The site on NADH dehydrogenase subunit E, a bacterial protein, poses a mixed chemical problem. An exposed strand edge offers backbone hydrogen bonds, while the neighbouring helix and loops present nonpolar and aromatic side chains bordered by charges. A binder has to satisfy the strand and cover the greasy surface in a single pose. All structures and binding outcomes described here are computer predictions, not measurements.

Target sequence: MNISVCIGSSCHLKGSYDIINVFKRMIAQNQLAEQVNLSASFCLGKCQQGVAVRIDDEIVTGVNPENAEEIFREKVMKELQ

Starting design, a 67-residue minibinder: SSGYSPKAIKKVDKLIEKARDAKKNGGEFPLMDVFKEIEDDADDDDPDYVDQATELFFKRAAAIAAS

The predicted pose of the binder on its target:
């Protein structure tokens, strides 16, 4: 499973970095390092209301540090079951 | 400069080419490899090194994205 976090525009960088740290932490805590690959992307095209995150072929918009854990649990962990 | 340790600056100078190459070649680079390369150089003599290198890497990557 591949996760890509948009790091376009410097105005979103602080939010992207926090989200990346949440995902990194959840991968480590749930021992998913061999199942989940975390990348950064320069262009996902949908940064209007938060950070765009691609999970395999799905783009999830509106990601922020407050909802990143729920999104990871719902979109990543549930799919790996 | 005086805000980051020389070790962090040198490591990021090497790693940032992955981000430049990714921008030229279609847009993604592996973060887990970047984190591993930074963490493999950690030692007790520079306890802030990992945080500084990680922060500096993302700051420079954001500048590449904006250019």
């Amino acid at each position: 499973m591949n996760i890509s976090v948009c790091i376009g525009s410097s105005c979103h960088l602080k939010g992207s970095y926090d989200i990346i740290n949440v995902f990194k932490r959840m991968i480590a805590q749930n021992q998913l390092a061999e199942q989940v690959n975390l990348s950064a992307s320069f262009c996902l095209g949908k940064c209007q209301q938060g950070v765009a995150v691609r999970i395999d072929d799905e783009i999830v918009t509106g990601v922020n540090p407050e909802n990143a854990e729920e999104i990871f649990r719902e979109k990543v962990m549930k799919e790996l079951q | 400069s005086s805000g980051y340790s020389p070790k962090a600056i040198k490591k990021v100078d090497k790693l940032i080419e992955k981000a430049r190459d990714a921008k030229k070649n279609g847009g993604e680079f592996p973060l887990m490899d970047v984190f591993k390369e930074i963490e493999d150089d950690a030692d007790d003599d520079d306890p802030d090194y990992v945080d500084q290198a990680t922060e500096l890497f993302f700051k420079r990557a954001a500048a590449i994205a904006a250019s």

The starting binder has three helices and a short strand. Its Phe29 and Leu31 form backbone hydrogen bonds with target Ala40 and Leu38, and its Glu28 forms a salt bridge with target Arg54. Helix 1 rests on target Phe42, while helices 2 and 3 face target Tyr17, Ile20 and Lys24. Mutations are always in the binder, and each design is compared with the baseline, the best design up to that point.

## Design 1: positions 23, 58 and 64

With Lys23 to Arg, Phe58 to Gln and Ile64 to Arg, the binder is far less likely to bind, by the model, and no reliable pose emerges. In the baseline, Lys23 and Ile64 lie against target Phe42, and Phe58 covers target Tyr17 and Ile20. Putting polar groups in place of hydrophobic ones on these surfaces is a plausible cause, although the mutations cannot be judged separately.

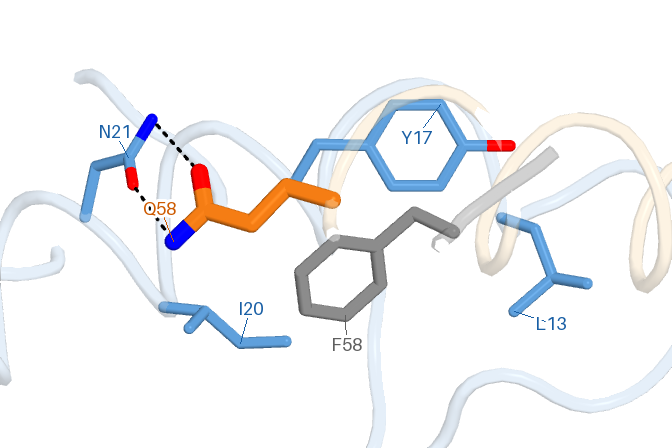
Phe58 to Gln beside target Leu13, Tyr17, Ile20 and Asn21, with the old side chain gray, the new one orange and target residues blue. Throughout, dashed lines are the polar contacts of just the one model drawn; the description keeps to bonds found in a majority of the models.

## Design 2: position 62

Ala62 to Met leaves predicted binding essentially unchanged. Either side chain rests on target Leu13 from helix 3, so the extra length finds no new partner. The starting design remains the baseline.

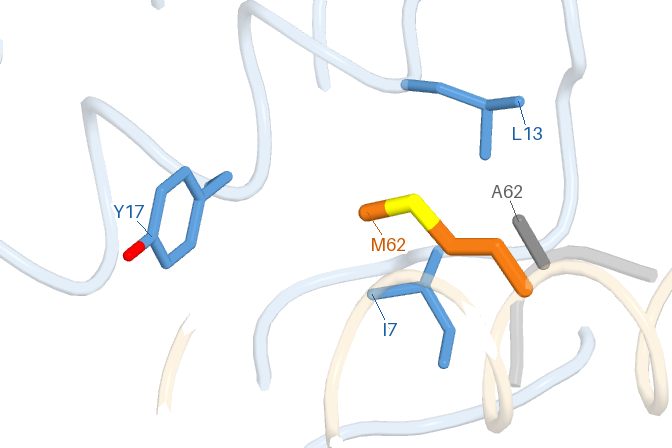
Ala62 to Met, with target Ile7, Leu13 and Tyr17.

## Design 3: positions 22, 31 and 65

The combination of Ala22 to Gly, Leu31 to Tyr and Ala65 to Ser is predicted to bind more weakly and is dropped. Gly22 largely gives up target Phe42. Tyr31 keeps the backbone bond but trades target Ala40 for Lys24, whose salt bridge with binder Glu39 disappears. Ser65 adds a hydrogen bond to the backbone of target Ser9, apparently too little to offset the losses.

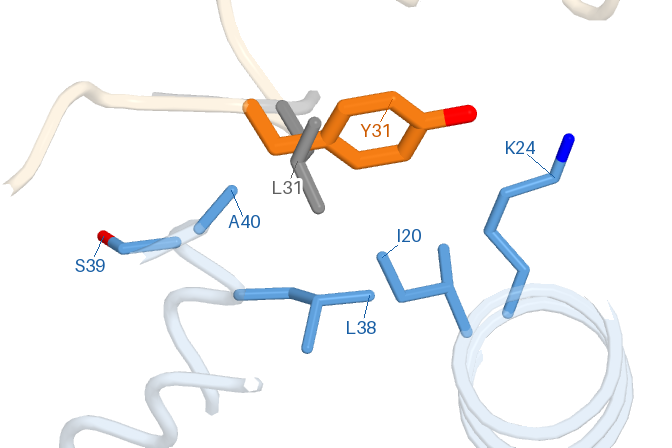
Leu31 to Tyr among target Ile20, Lys24, Leu38, Ser39 and Ala40.

## Design 4: position 18

Lys18 to Ile is predicted to bind more tightly and becomes the baseline. Neither residue makes steady contact with the target, although binder Glu55 now meets target Tyr17. The contacts offer little explanation; an indirect effect through helix 1 is possible.

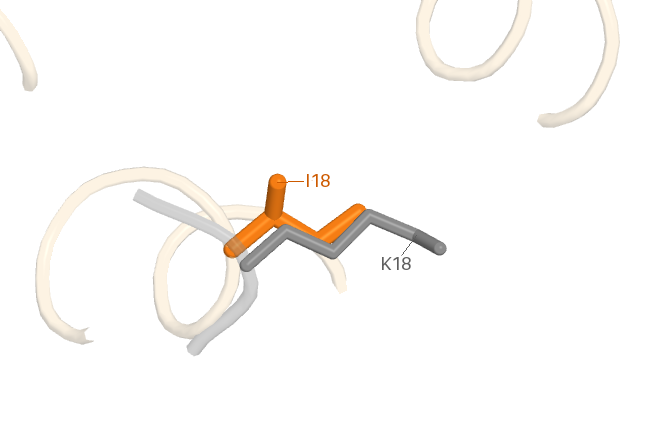
Lys18 to Ile, with no target residue near enough to be drawn.

## Design 5: positions 29 and 35

Phe29 to Leu together with Phe35 to Trp makes binding more likely, by the model, and both are carried forward. Leu29 keeps the backbone bond to target Ala40 but releases target Ile7, which binder Phe58 picks up. Trp35 retains target Ile20 and Lys24 and also reaches Leu38. The larger ring may suit this spot by spanning the target's helix and strand, but its share of the gain is not isolated.

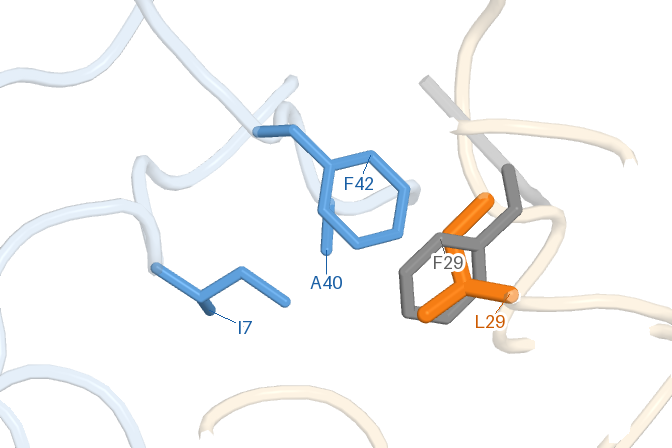
Phe29 to Leu, with target Ile7, Ala40 and Phe42.

## Design 6: position 30

Pro30 to Ser is predicted to bind more weakly, so the baseline stands. Proline only grazes target Leu38 and Ser39, and serine comes near Asn37 as well without forming a hydrogen bond. Nearby, binder Glu28 loses its bond to target Ser39 and binder Leu29 leaves target Phe42. The strand may lose proline's rigidity with nothing in return.

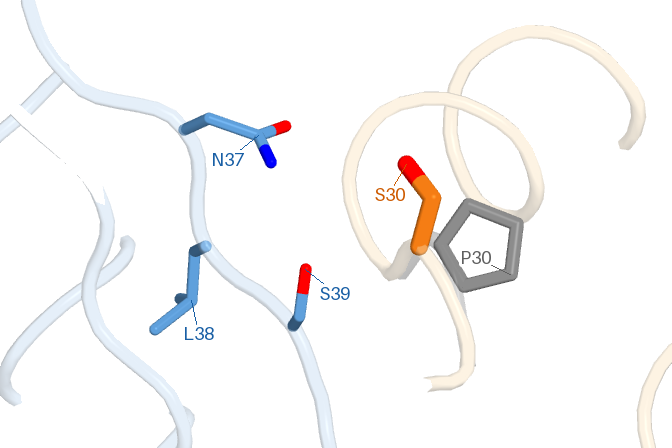
Pro30 to Ser alongside target Asn37, Leu38 and Ser39.

## Design 7: positions 31, 54 and 55

Leu31 to Arg, Thr54 to Ala and Glu55 to Gln leave the binder much less likely to bind, by the model, which cannot place it with confidence. Thr54 and Glu55 only brush target Tyr17 in the baseline, whereas Leu31 nestles among target Ile20, Leu38, Ser39 and Ala40. A charge in that largely nonpolar recess is the leading suspect. None of the mutations is kept.

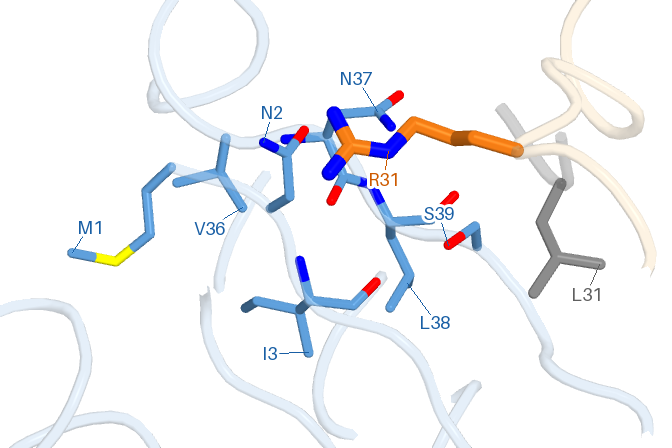
Leu31 to Arg, overlaid on the baseline pose, near target Val36, Asn37, Leu38 and Ser39.

## Design 8: position 62

Ala62 to Met, on the present baseline, makes no appreciable difference to predicted binding and is not adopted. Methionine contacts target Ile7 and His12 instead of Leu13, which also loses binder Phe58. Contacts appear to be exchanged with no net benefit.

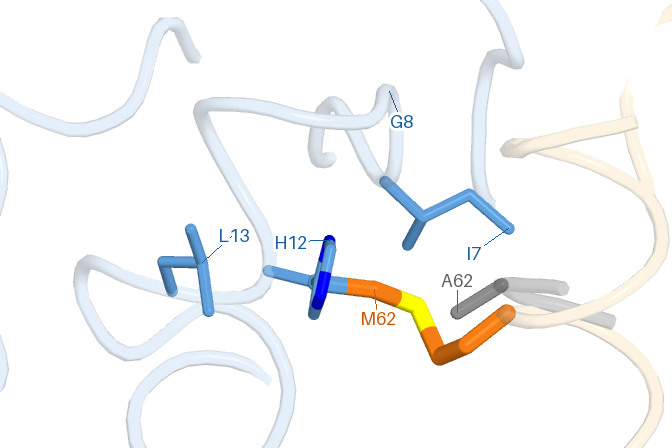
Ala62 to Met, with target Ile7, Gly8, His12 and Leu13.

## Design 9: position 19

With Ala19 to Tyr, the design is predicted to bind much more weakly. Tyrosine lies against target Phe42, which alanine hardly reaches, but binder Phe58 loses target Ile7, Leu13 and Ser16. A bulky ring on helix 1 may force helix 3 out of position, costing more than the local contact is worth. Alanine stays.

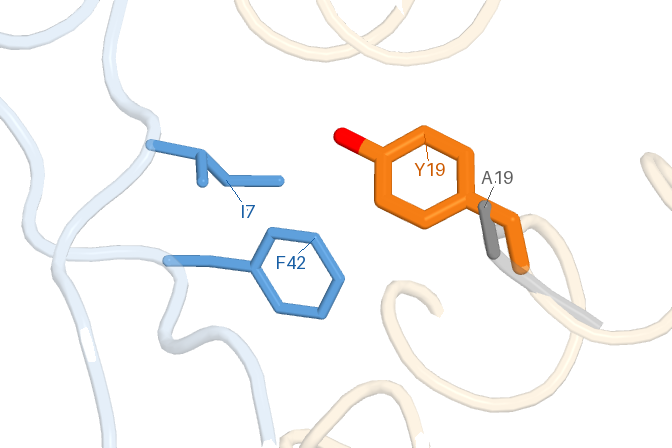
Ala19 to Tyr near target Ile7 and Phe42.

## Design 10: position 32

Met32 to Leu lowers the modelled likelihood of binding and is set aside. Both residues, on helix 2, contact target Asn37 and Leu38, but only methionine extends to target Ala33. Binder Leu29 and Phe58 also lose target Phe42 and Leu13, respectively. A long, unbranched side chain seems to follow this surface better.

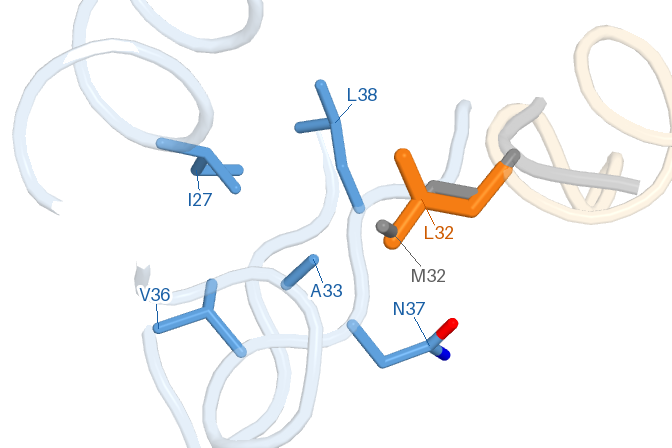
Met32 to Leu, with target Ile27, Ala33, Val36, Asn37 and Leu38.

## Design 11: positions 30, 58 and 61

Combining Pro30 to Ser, Phe58 to Met and Ala61 to Leu gives a design that is predicted to bind more tightly, and it becomes the baseline. Ser30 now forms a hydrogen bond with target Asn37. Met58 holds target Tyr17 and Ile20 but gives up Ile7, Leu13 and Ser16, while Leu61 settles on target Ile7 and Phe42, which alanine only skims. Binder Met32 gains target Ile27 and a backbone bond to Leu38.

Because Ser30 alone is unfavourable in design 6, either its value depends on the repacked helix 3 or the other mutations outweigh its cost.

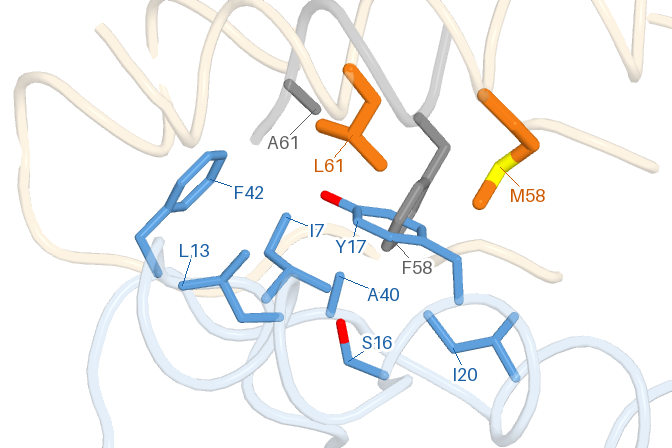
Phe58 to Met and Ala61 to Leu, with target Ile7, Leu13, Tyr17, Ile20 and Phe42.

## Design 12: positions 31, 61 and 66

Leu31 to Ile, Leu61 to Phe and Ala66 to Leu are together predicted to bind far more weakly, and are discarded. Ile31 keeps its contacts with the target strand but loses target Ile20, perhaps because it branches closer to the backbone. Phe61 adds target Ala40 and Leu66 reaches target Ser10 and Leu13, while binder Ala62 shifts from target Tyr17 to Leu13. The added bulk may displace helix 3.

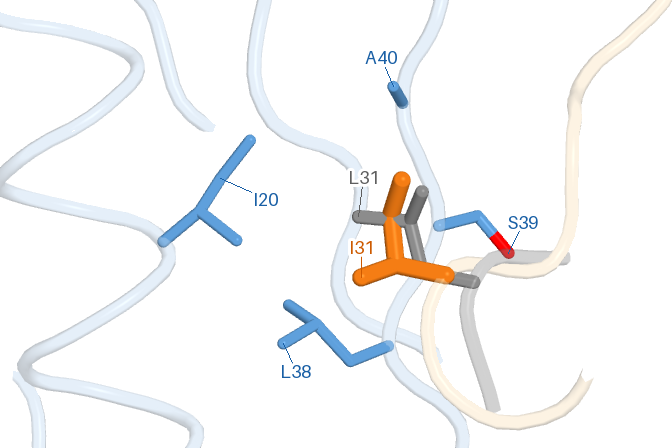
Leu31 to Ile, with target Ile20, Leu38, Ser39 and Ala40.

## Design 13: positions 32 and 35

After Met32 to Leu and Trp35 to Phe, binding is much less likely, by the model, and the baseline is retained. Leu32 again falls short of target Ala33. Phe35 touches target Lys24 but loses Ile20 and Leu38. Leu32 is already unfavourable alone, and the smaller ring probably compounds the loss of nonpolar packing along helix 2.

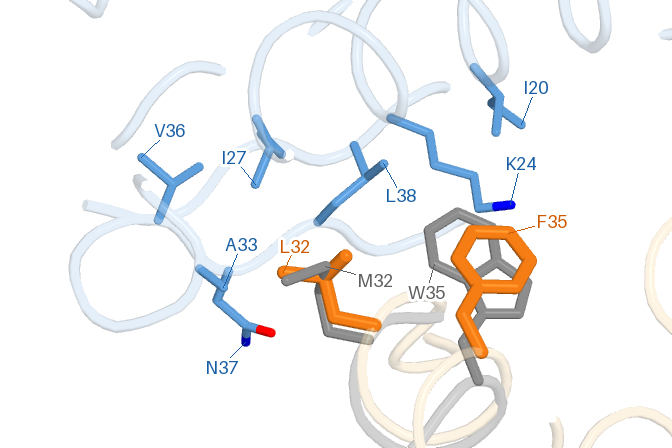
Met32 to Leu and Trp35 to Phe, with target Ile20, Lys24, Ile27, Ala33 and Leu38.

## Design 14: position 35

Trp35 to Glu is predicted to bind far more weakly, so tryptophan stays. Glutamate could in principle pair with target Lys24, but it makes only glancing contact and abandons target Ile20 and Leu38. This single mutation suggests that the position needs a broad nonpolar face more than a complementary charge.

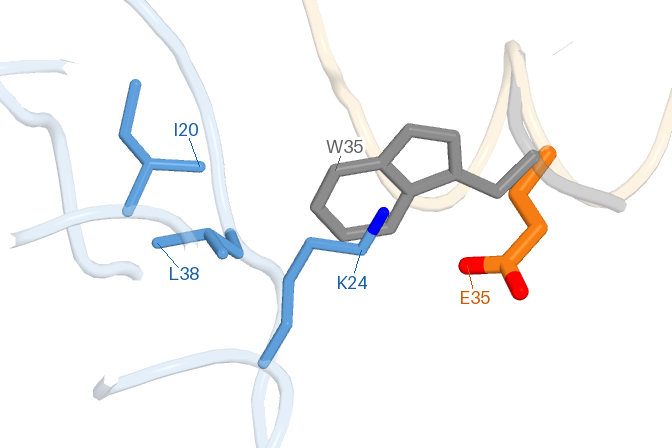
Trp35 to Glu facing target Ile20, Lys24 and Leu38.

## Design 15: positions 29, 58 and 66

A design carrying Leu29 to Ser, Met58 to Leu and Ala66 to Val is far less likely to bind, by the model, and is not pursued. Ser29 keeps the backbone bond to target Ala40, Leu58 keeps target Tyr17 and Ile20, and Val66 gains target Leu13. These contacts do not account for so large a drop. As in design 12, however, a larger residue 66 accompanies the move of binder Ala62 from target Tyr17 to Leu13.

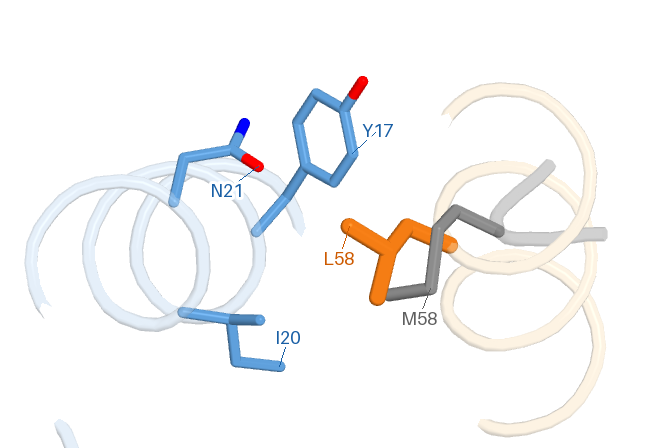
Met58 to Leu beside target Tyr17, Ile20 and Asn21.

## Design 16: position 62

Ala62 to Met is predicted to bind more tightly on this baseline and is carried forward. Alanine touches only target Tyr17, whereas methionine bridges Tyr17 and Ile7. Binder Gly27 gains a backbone hydrogen bond to target Phe42, extending the strand pairing, and binder Ala65 moves from target Phe42 to Leu13. The same mutation is neutral in designs 2 and 8, so the replacement of neighbouring Phe58 and Ala61 may have opened a useful place for it.

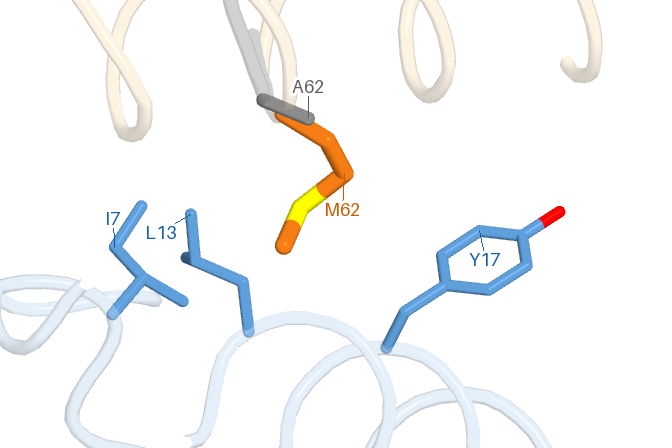
Ala62 to Met, with target Ile7, Leu13 and Tyr17.

## Design 17: positions 2 and 33

Ser2 to Pro with Asp33 to Glu raises the modelled likelihood of binding, and both enter the baseline. Neither position has a steady target contact before or after, so the interface does not explain the gain. Glutamate generally favours helices more than aspartate does and might steady helix 2.

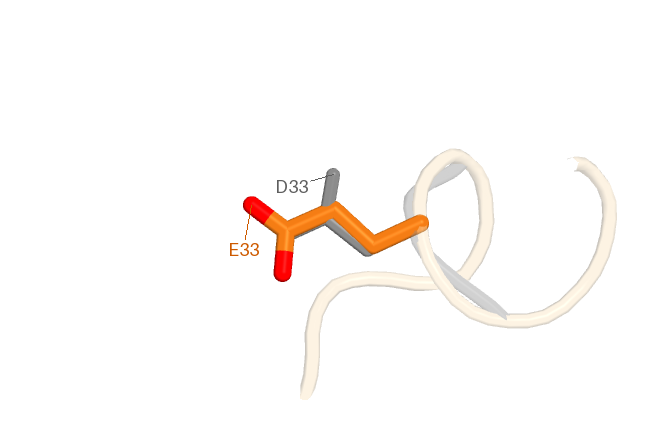
Asp33 to Glu, with no target residue close enough to show.

## Design 18: positions 29, 31 and 54

With Leu29 to Ala, Leu31 to Arg and Thr54 to Gln, binding is far less likely, by the model, and no dependable pose is found. In the baseline, Leu29 and Leu31 both hydrogen-bond to the target strand, while Thr54 only grazes target Lys24. Arg31 is shared with design 7, which strengthens the suspicion that a charge is poorly tolerated there, though it is never tested alone.

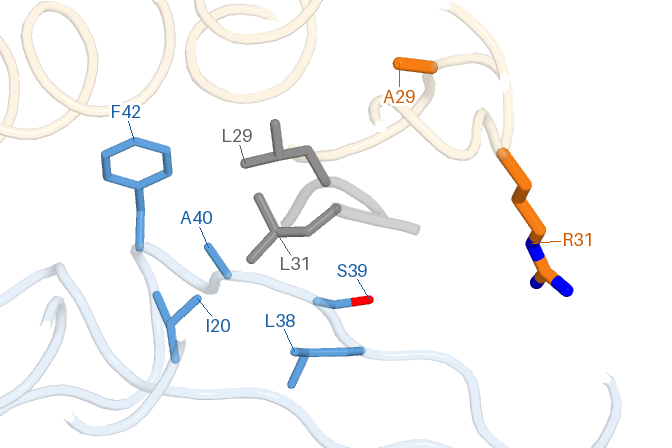
Leu31 to Arg and Leu29 to Ala, overlaid on the baseline pose, with target Ile20, Leu38, Ser39, Ala40 and Phe42.

## What the target wants

Design 17 is the best overall. It has a confidently modelled interface and is predicted to bind far more tightly than the starting design.

Final sequence: SPGYSPKAIKKVDKLIEIARDAKKNGGELSLMEVWKEIEDDADDDDPDYVDQATELFMKRLMAIAAS

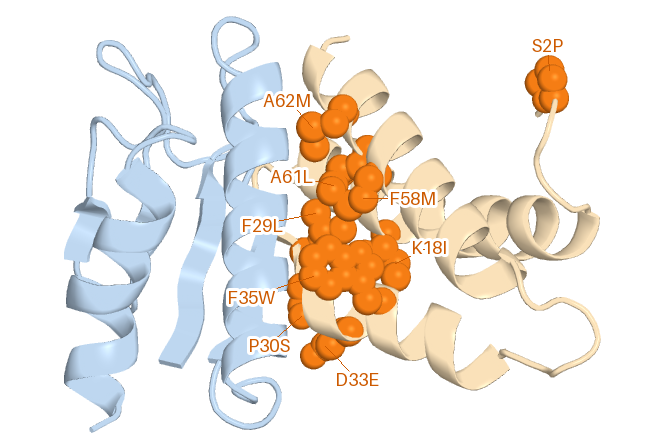
The final complex, with the target pale blue, the binder pale orange and side chains that differ from the start as orange spheres.

The predictions favour a binder that pairs with the target's strand edge and packs hydrophobic side chains beside it. Binder Gly27, Leu29, Leu31 and Met32 supply backbone bonds to target Phe42, Ala40 and Leu38. Polar side chains fit along this edge, with binder Glu28 meeting target Ser4 and Arg54, and binder Ser30 meeting target Asn37.

On helix 2, the favoured residues are leucine at 31 to reach target Ile20, methionine at 32 to extend to target Ile27 and Ala33, and tryptophan at 35 to span target Ile20, Lys24 and Leu38. On helix 3, Met58, Leu61 and Met62 seem to work as a set to cover target Ile7, Tyr17 and Ile20. Binder Ala22, Lys23 and Ile64 enclose target Phe42.

The predictions argue against a bulky ring at binder position 19, leucine at 32 and a negative charge at 35. Less directly, since these come only in combinations, they argue against arginine at 31, polar residues at 58 and 64, and larger side chains at 66.